# Mutating a minibinder against peroxisomal trans-2-enoyl-CoA reductase

The target was peroxisomal trans-2-enoyl-CoA reductase from Hyphomicrobiales.

Target sequence: MVGMTHALALEAGPRGVTVNAVAPGWVETGASTDEERRAAEATPCGRAGTPDEIAAAVGFLASPKASYINGAVLVVDGGNILQERKA

Starting binder: SPFDRPSLRFRPSAAARARGRFPGRLAGDGVLVLRLPWARLRSPARQREVARRAEETARRKLELYLLPEDLPAEFRRRLREVERRERALARA

Structure prediction before any mutation:
Amino acid sequence: MVGMTHALALEAGPRGVTVNAVAPGWVETGASTDEERRAAEATPCGRAGTPDEIAAAVGFLASPKASYINGAVLVVDGGNILQERKA
Amino acid sequence: SPFDRPSLRFRPSAAARARGRFPGRLAGDGVLVLRLPWARLRSPARQREVARRAEETARRKLELYLLPEDLPAEFRRRLREVERRERALARA
């Protein structure tokens, strides 16, 4: 996924187009199992994110203040991936 | 041209595609890929509208991927709604 975003961003950049990605971590739903809730509680933020929190990241990257951000992969996961790499 | 219009697409991981589902609850299930053609979005009002629509489309896509599987007709209906919003984003 990261390599695809980088390649698309390099292709699109000369045309005045930015290509970025948002990679969600655990996202809260009404259908979460006990195991999923425990996994989310084990994240550094102690909870799952909400759909609105992920969507807000997309909204920022779509705004003109983000027009010089190109090829970024923004991980929105409460820090979870960082603790998984410690193993 | 794919570079002429805004787009927001969910790209499922190879593992998620192999499962044949739309799971949005697990880390690593995929990414939301956002493409913005700034040269085609010159008006500040249009830029603000595209950002607003991109955010709403993202929220709706995440809600879709979190629907229970035991509601296939409801899933298909909501998928069509999300696709309509995605097309509306491309027209902004």

All structures and effects on binding were computed, not measured.

## Step 1: S1->Y + R25->Q + L36->S + A58->S

In the starting binder, loop residue S1 grazed target R15, and R25 formed a salt bridge with target E36. Strand residue L36 paired its backbone with target T18 and touched A62, while helical A58 met target A55 and V58.

Predicted affinity decreased sharply, and the starting design remained the baseline. No reliable pose emerged. Losing both a charge pair and a nonpolar contact may have been responsible.

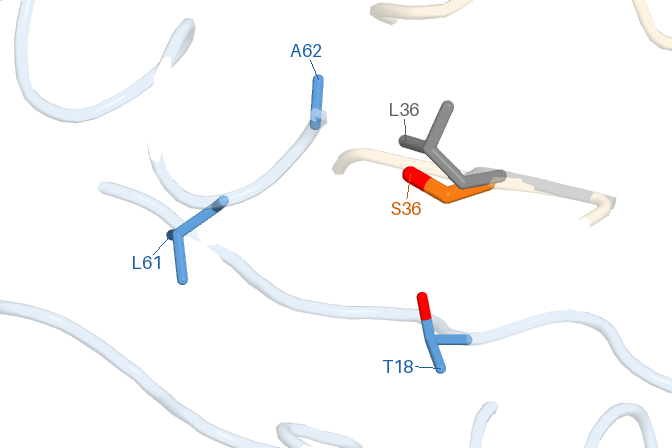
Binder L36->S beside target T18, L61 and A62, with the old side chain gray, the new one orange and target residues blue. The close-ups each come from a single predicted structure, whose polar contacts are dashed; the description keeps to bonds found in a majority of the models.

## Step 2: F3->Y + V31->S + L32->V + Q47->Y

Binder F3 lay against target E11, A12, R15 and V17, and helical Q47 against target P64. In the binder's second strand, V31 touched target M1, A21 and A23, and L32 hydrogen-bonded to the backbone of target V22.

The set was predicted to impair binding severely and was dropped. The binder's placement became uncertain, perhaps because two smaller strand side chains covered less nonpolar surface.

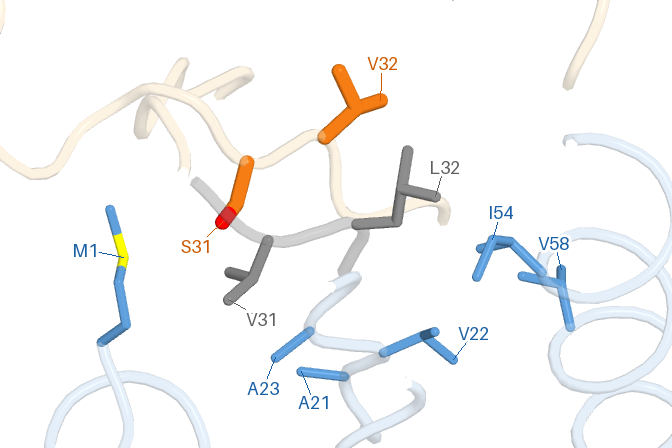
V31->S + L32->V, overlaid on the baseline pose, with target M1, V22 and A23.

## Step 3: A39->I + E55->A

Loop residue A39 only brushed target R15 and G16. E55, in the binder's second helix, rested on target A55.

A large decrease in predicted affinity left the baseline unchanged. The model found no dependable arrangement, and the modest original contacts did not explain so large a loss.

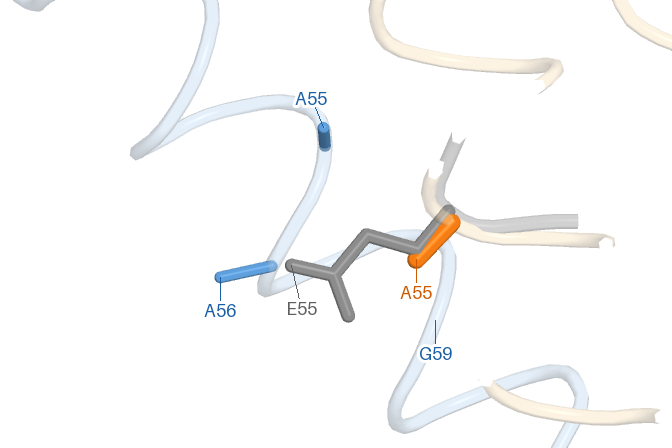
Binder E55->A with target A55, A56 and G59.

## Step 4: L26->Y + L34->F

Two binder leucines became aromatic. Loop residue L26 had touched target W26, while strand residue L34 had paired with target N20 and nestled against V58, L61 and A62.

The pair was predicted to diminish binding greatly and was discarded. No trustworthy complex resulted, though phenylalanine may have fitted poorly against the target helix.

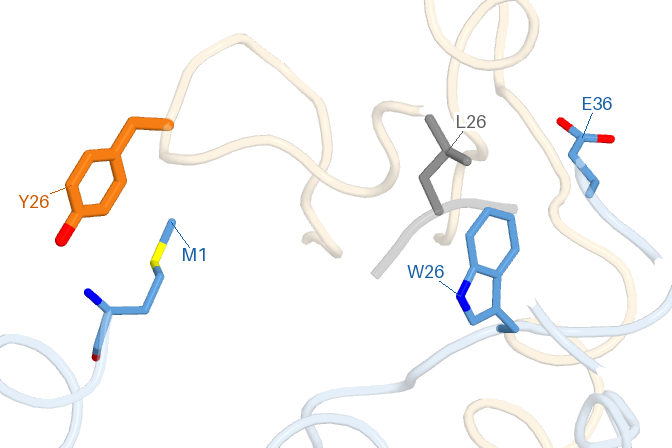
L26->Y, superimposed on the baseline pose, near target M1, W26 and E36.

## Step 5: P37->L + W38->Q + A51->V + L62->V

Binder P37 skimmed target G16 and V17. Its neighbor W38 hydrogen-bonded to target G16 and T18 and lay across T18, A62, S63, P64 and S67. From the second helix, A51 met target A62 and S63, and L62 met target P51 and I54.

Predicted affinity decreased steeply, so none was kept. The pose was unresolved. Removing the broad indole ring was a plausible cause, although its effect was not isolated.

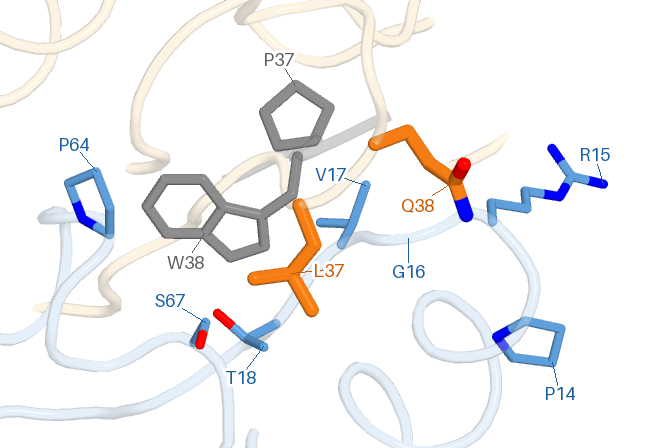
W38->Q + P37->L with target G16, T18, P64 and S67.

## Step 6: L34->T + L66->Y

Strand residue L34 faced target V58, L61 and A62, while L66, late in the second helix, touched target V27 and T29.

These mutations were predicted to impair binding strongly, and the baseline stood. New contacts could not be assigned, but the shorter, more polar threonine probably suited the nonpolar patch less well than leucine.

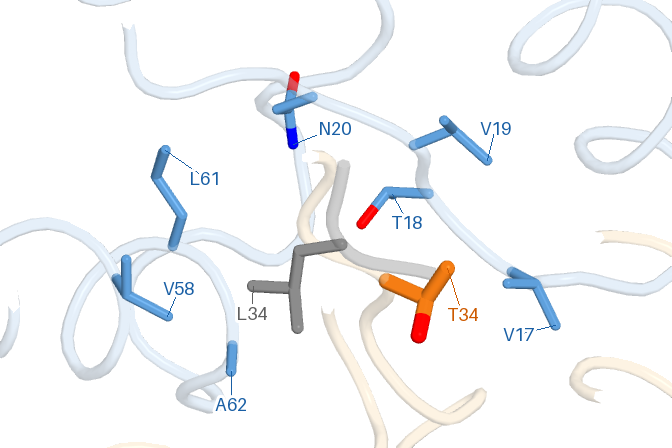
L34->T with target N20, V58, L61 and A62.

## Step 7: L32->F + L36->I

Both leucines belonged to the binder's second strand. L32 made only a backbone hydrogen bond to target V22; L36 made one to target T18 and also touched A62.

The pair was predicted to boost binding greatly and became the baseline. Both backbone bonds survived, and I36 still met target A62. F32 now reached target P24, I54 and V58, suggesting that its ring filled a hydrophobic space between the target's strand and helix. That made it the likelier contributor, although isoleucine's preference for strands could also have helped.

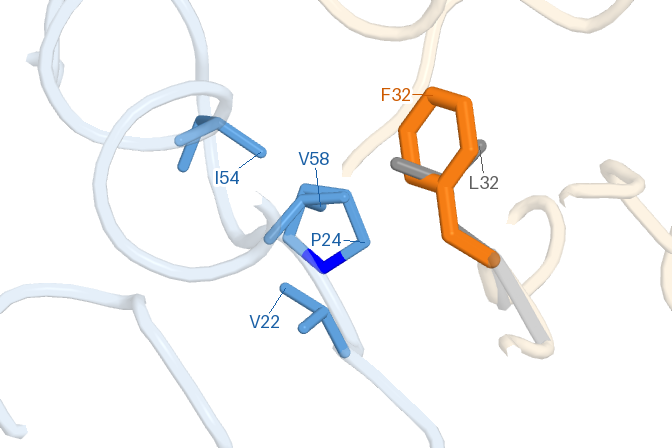
L32->F with target V22, P24, I54 and V58.

## Step 8: L26->I + P37->H

In the new baseline, binder L26 leaned on target P24 and V27, and P37 scarcely reached target G16 and V17.

Predicted affinity decreased, and neither mutation was retained. I26 kept the same partners, H37 settled against target V17, and binder F3 gained target L8. However, binder A27 lost its packing and backbone bond with target G25, and W38 lost target A62. Branching near the backbone at position 26 may have disturbed the loop.

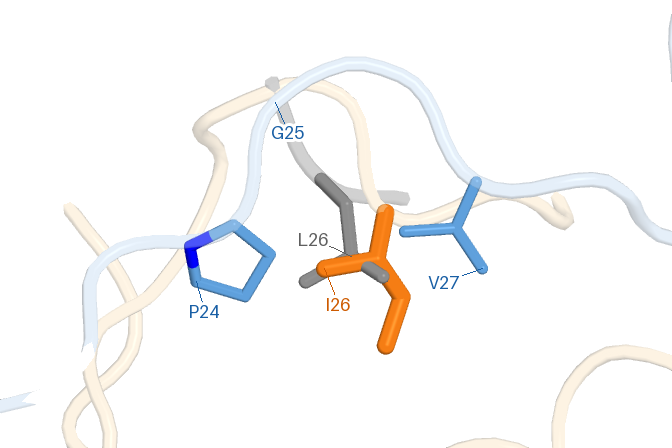
L26->I with target P24, G25 and V27.

## Step 9: L8->I + L26->V + A51->I + L66->M

L8, in the binder's first strand, touched target V58, and L26 touched target P24 and V27. On the helix, A51 met target A62 and S63, and L66 met target T29.

The combination was predicted to diminish binding and was set aside. I8 and V26 made only glancing contacts, I51 exchanged target A62 for G59, and M66 kept target T29. Binder L34 gained target V58, but E55 lost target A56 and A27 again lost its bond to target G25. Looser packing probably outweighed the gains.

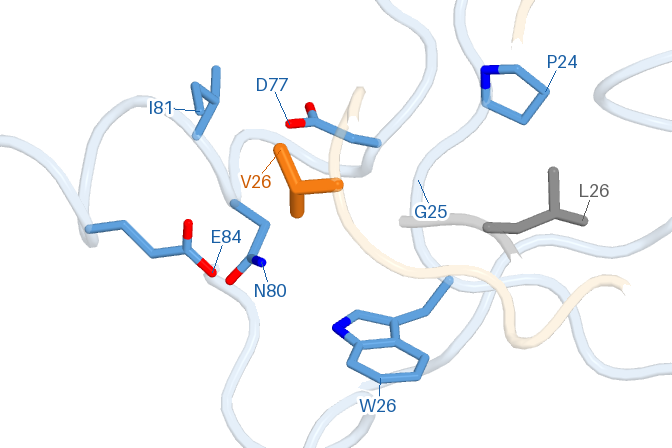
L26->V, with the old binder laid onto the new pose, near target P24, G25, W26 and N80.

## Step 10: F32->M + P37->I + A39->E + E55->D

Binder F32 sat among target P24, I54 and V58. P37 and A39 lightly touched the target around G16, and E55 rested on target A55 and A56.

Predicted affinity decreased drastically, and the baseline was kept. No convincing pose remained. Flexible methionine may have replaced the ring poorly, but the other mutations could equally have contributed.

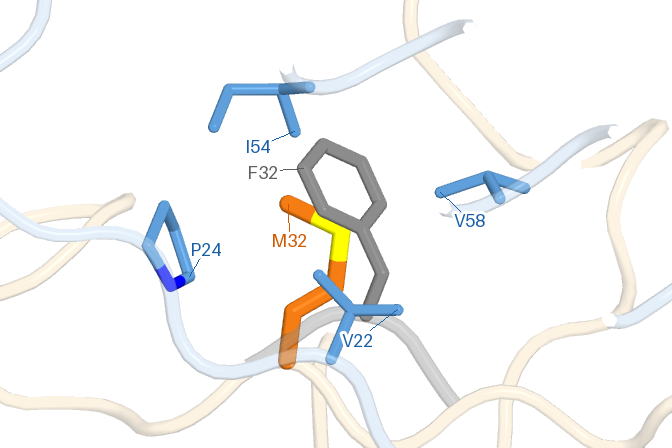
F32->M with target V22, P24, I54 and V58.

## Step 11: F3->L + L26->R + A27->P + V31->T

Binder F3 covered target E11, A12, R15 and V17, and L26 met target P24 and V27. A27 touched target G25 and W26, with a backbone bond to G25. Strand residue V31 contacted target M1, V22 and A23.

Together these were predicted to improve binding, and all were carried forward. R26 lay along target W26 and formed a salt bridge with E36. P27 retained the packing without the backbone bond, T31 kept valine's partners, and L3 touched only target R15. Binder E63 also gained target P51. The added charge pair and a stiffer loop may have outweighed the lost contacts.

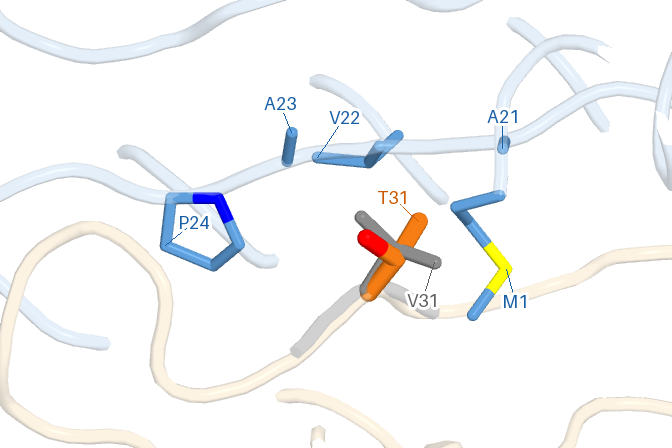
V31->T with target M1, V22 and A23.

## Step 12: P27->R + L66->K

Loop residue P27 rested against target G25 and W26, and helical L66 against target T29.

Adding these positive charges was predicted to impair binding, so both were dropped. K66 still touched target T29, but R27 moved to target I81. Binder S1 and R25 lost hydrogen bonds to target R15 and V27, respectively, and T31 lost target V22. Proline may have been holding the loop in a useful shape.

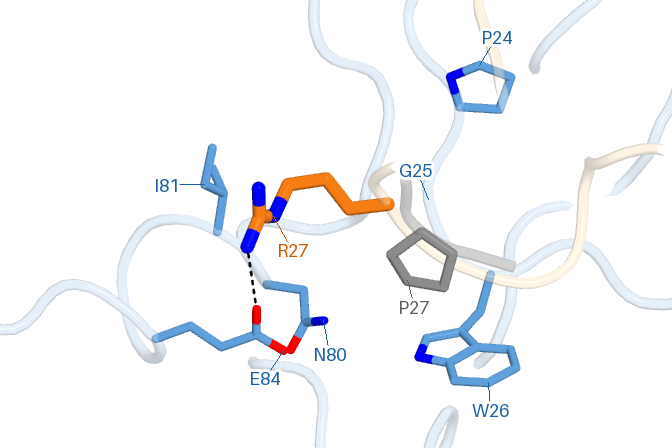
P27->R with target G25, W26 and I81.

## Step 13: R25->Q + E55->L + L62->M + E63->D

Binder R25 paired its backbone with target V27, touched T29 and formed a salt bridge with E36. Along the helix, E55 met target A55, A56 and G59, and L62 met target P51 and I54. E63 touched target P51, near the like-charged D52.

Predicted affinity decreased markedly, leaving the baseline in place. The complex could not be modelled reliably; a lost salt bridge and altered helix packing were both possible causes.

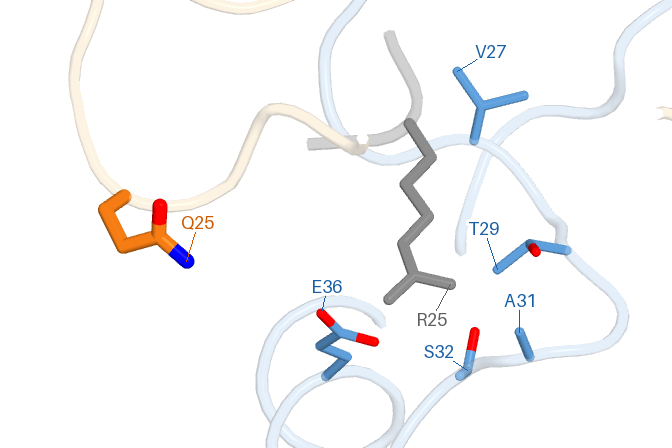
R25->Q, overlaid on the baseline pose, with target V27, T29 and E36.

## Step 14: R25->D + A39->L

Loop residue R25 offered a positive charge to target E36, while binder A39 made a backbone hydrogen bond to target G16.

The pair was predicted to diminish binding severely and was rejected. Although the pose was uncertain, aspartate would be expected to turn attraction to target E36 into repulsion. Added bulk at position 39 may also have mattered.

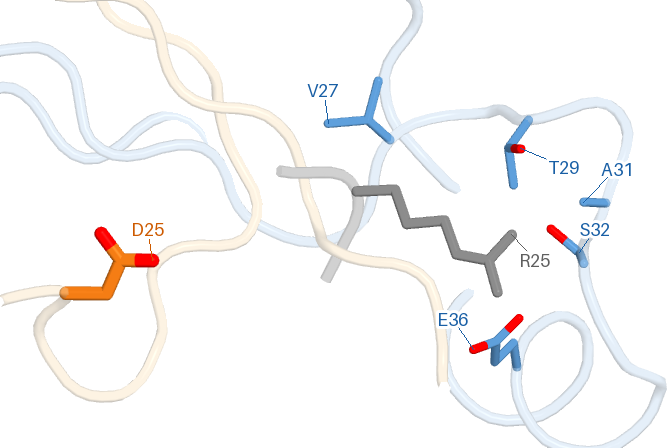
R25->D, overlaid on the baseline pose, with target V27, T29 and E36.

## Step 15: L34->H + I36->H + P37->I + Y65->S

Strand residues L34 and I36 both touched target A62, with L34 also reaching target L61. P37 grazed target G16 and V17, and helical Y65 made backbone-mediated hydrogen bonds with target T29 and G30.

Predicted affinity decreased greatly, and nothing was carried forward. No clear binding mode appeared, possibly because polar histidines were ill suited to the strand's hydrophobic face.

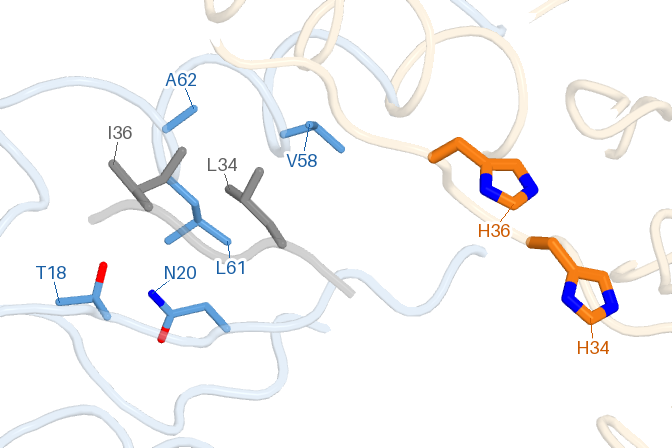
I36->H + L34->H, placed on the baseline pose, with target T18, N20, L61 and A62.

## Step 16: L62->A + Y65->M

On the binder's second helix, L62 covered target P51 and I54, and Y65 bonded to target T29 and G30.

These mutations were predicted to impair binding heavily, and the baseline held. The new geometry was unreliable, but alanine was probably too short to replace leucine's packing.

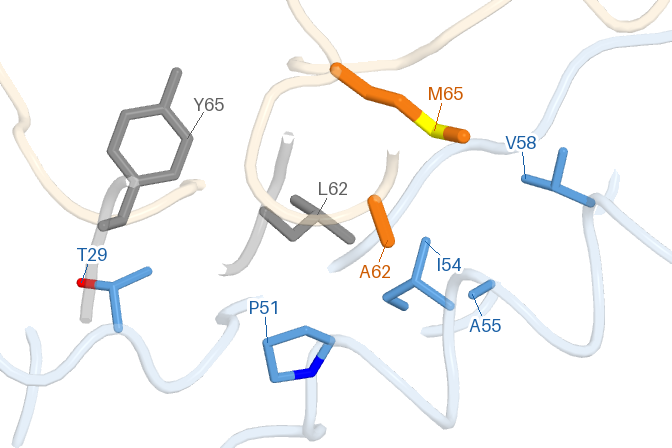
L62->A + Y65->M with target T29, P51 and I54.

## Step 17: L34->M + L62->E

Binder L34 lay against target L61 and A62, and binder L62 against target P51 and I54.

Predicted affinity decreased sharply, and the pair was discarded. The pose shifted: M34 kept its backbone bond to target N20 and touched V58 and L61, whereas E62 found no lasting partner. Binder S1 and A39 lost their hydrogen bonds, and T31 lost target V22. Placing a carboxylate at a nonpolar patch was the likelier cause.

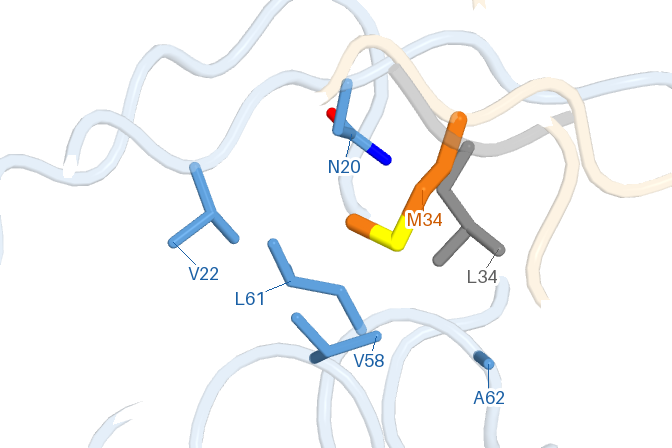
L34->M with target N20, V58, L61 and A62.

## The resulting design and what the target favored

The best design carried F3->L + L26->R + A27->P + V31->T + L32->F + L36->I. Its interface was modelled with confidence, and its predicted affinity was far above that of the start.

Final binder: SPLDRPSLRFRPSAAARARGRFPGRRPGDGTFVLRIPWARLRSPARQREVARRAEETARRKLELYLLPEDLPAEFRRRLREVERRERALARA

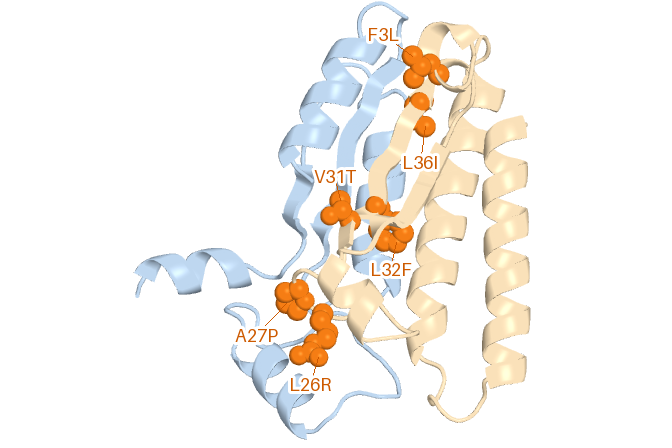
The final complex, with the target pale blue, the binder pale orange and side chains differing from the start as orange spheres.

Because mutations always came in groups, preferences at single positions remained inferences. The predictions favored a binder strand paired with target T18, N20 and V22 and presenting hydrophobic side chains to the neighboring target helix: an aromatic F32, leucine at 34 and an aliphatic I36. On either side, they favored binder W38 spread over the region around target P64, and binder L62 on target P51 and I54. In the binder loop, they favored arginines at 25 and 26 facing target E36, followed by a rigid P27.

The predictions disfavored designs with polar residues at binder positions 34, 36 or 62, a neutral or acidic residue at 25, or isoleucine or valine at 26. Every set that replaced binder L34, P37, A39, E55, L62, Y65 or L66 also decreased predicted affinity, even when the substitution was conservative. The most promising pattern was to preserve backbone pairing and existing packing while extending side chains toward unfilled hydrophobic surface or a complementary charge.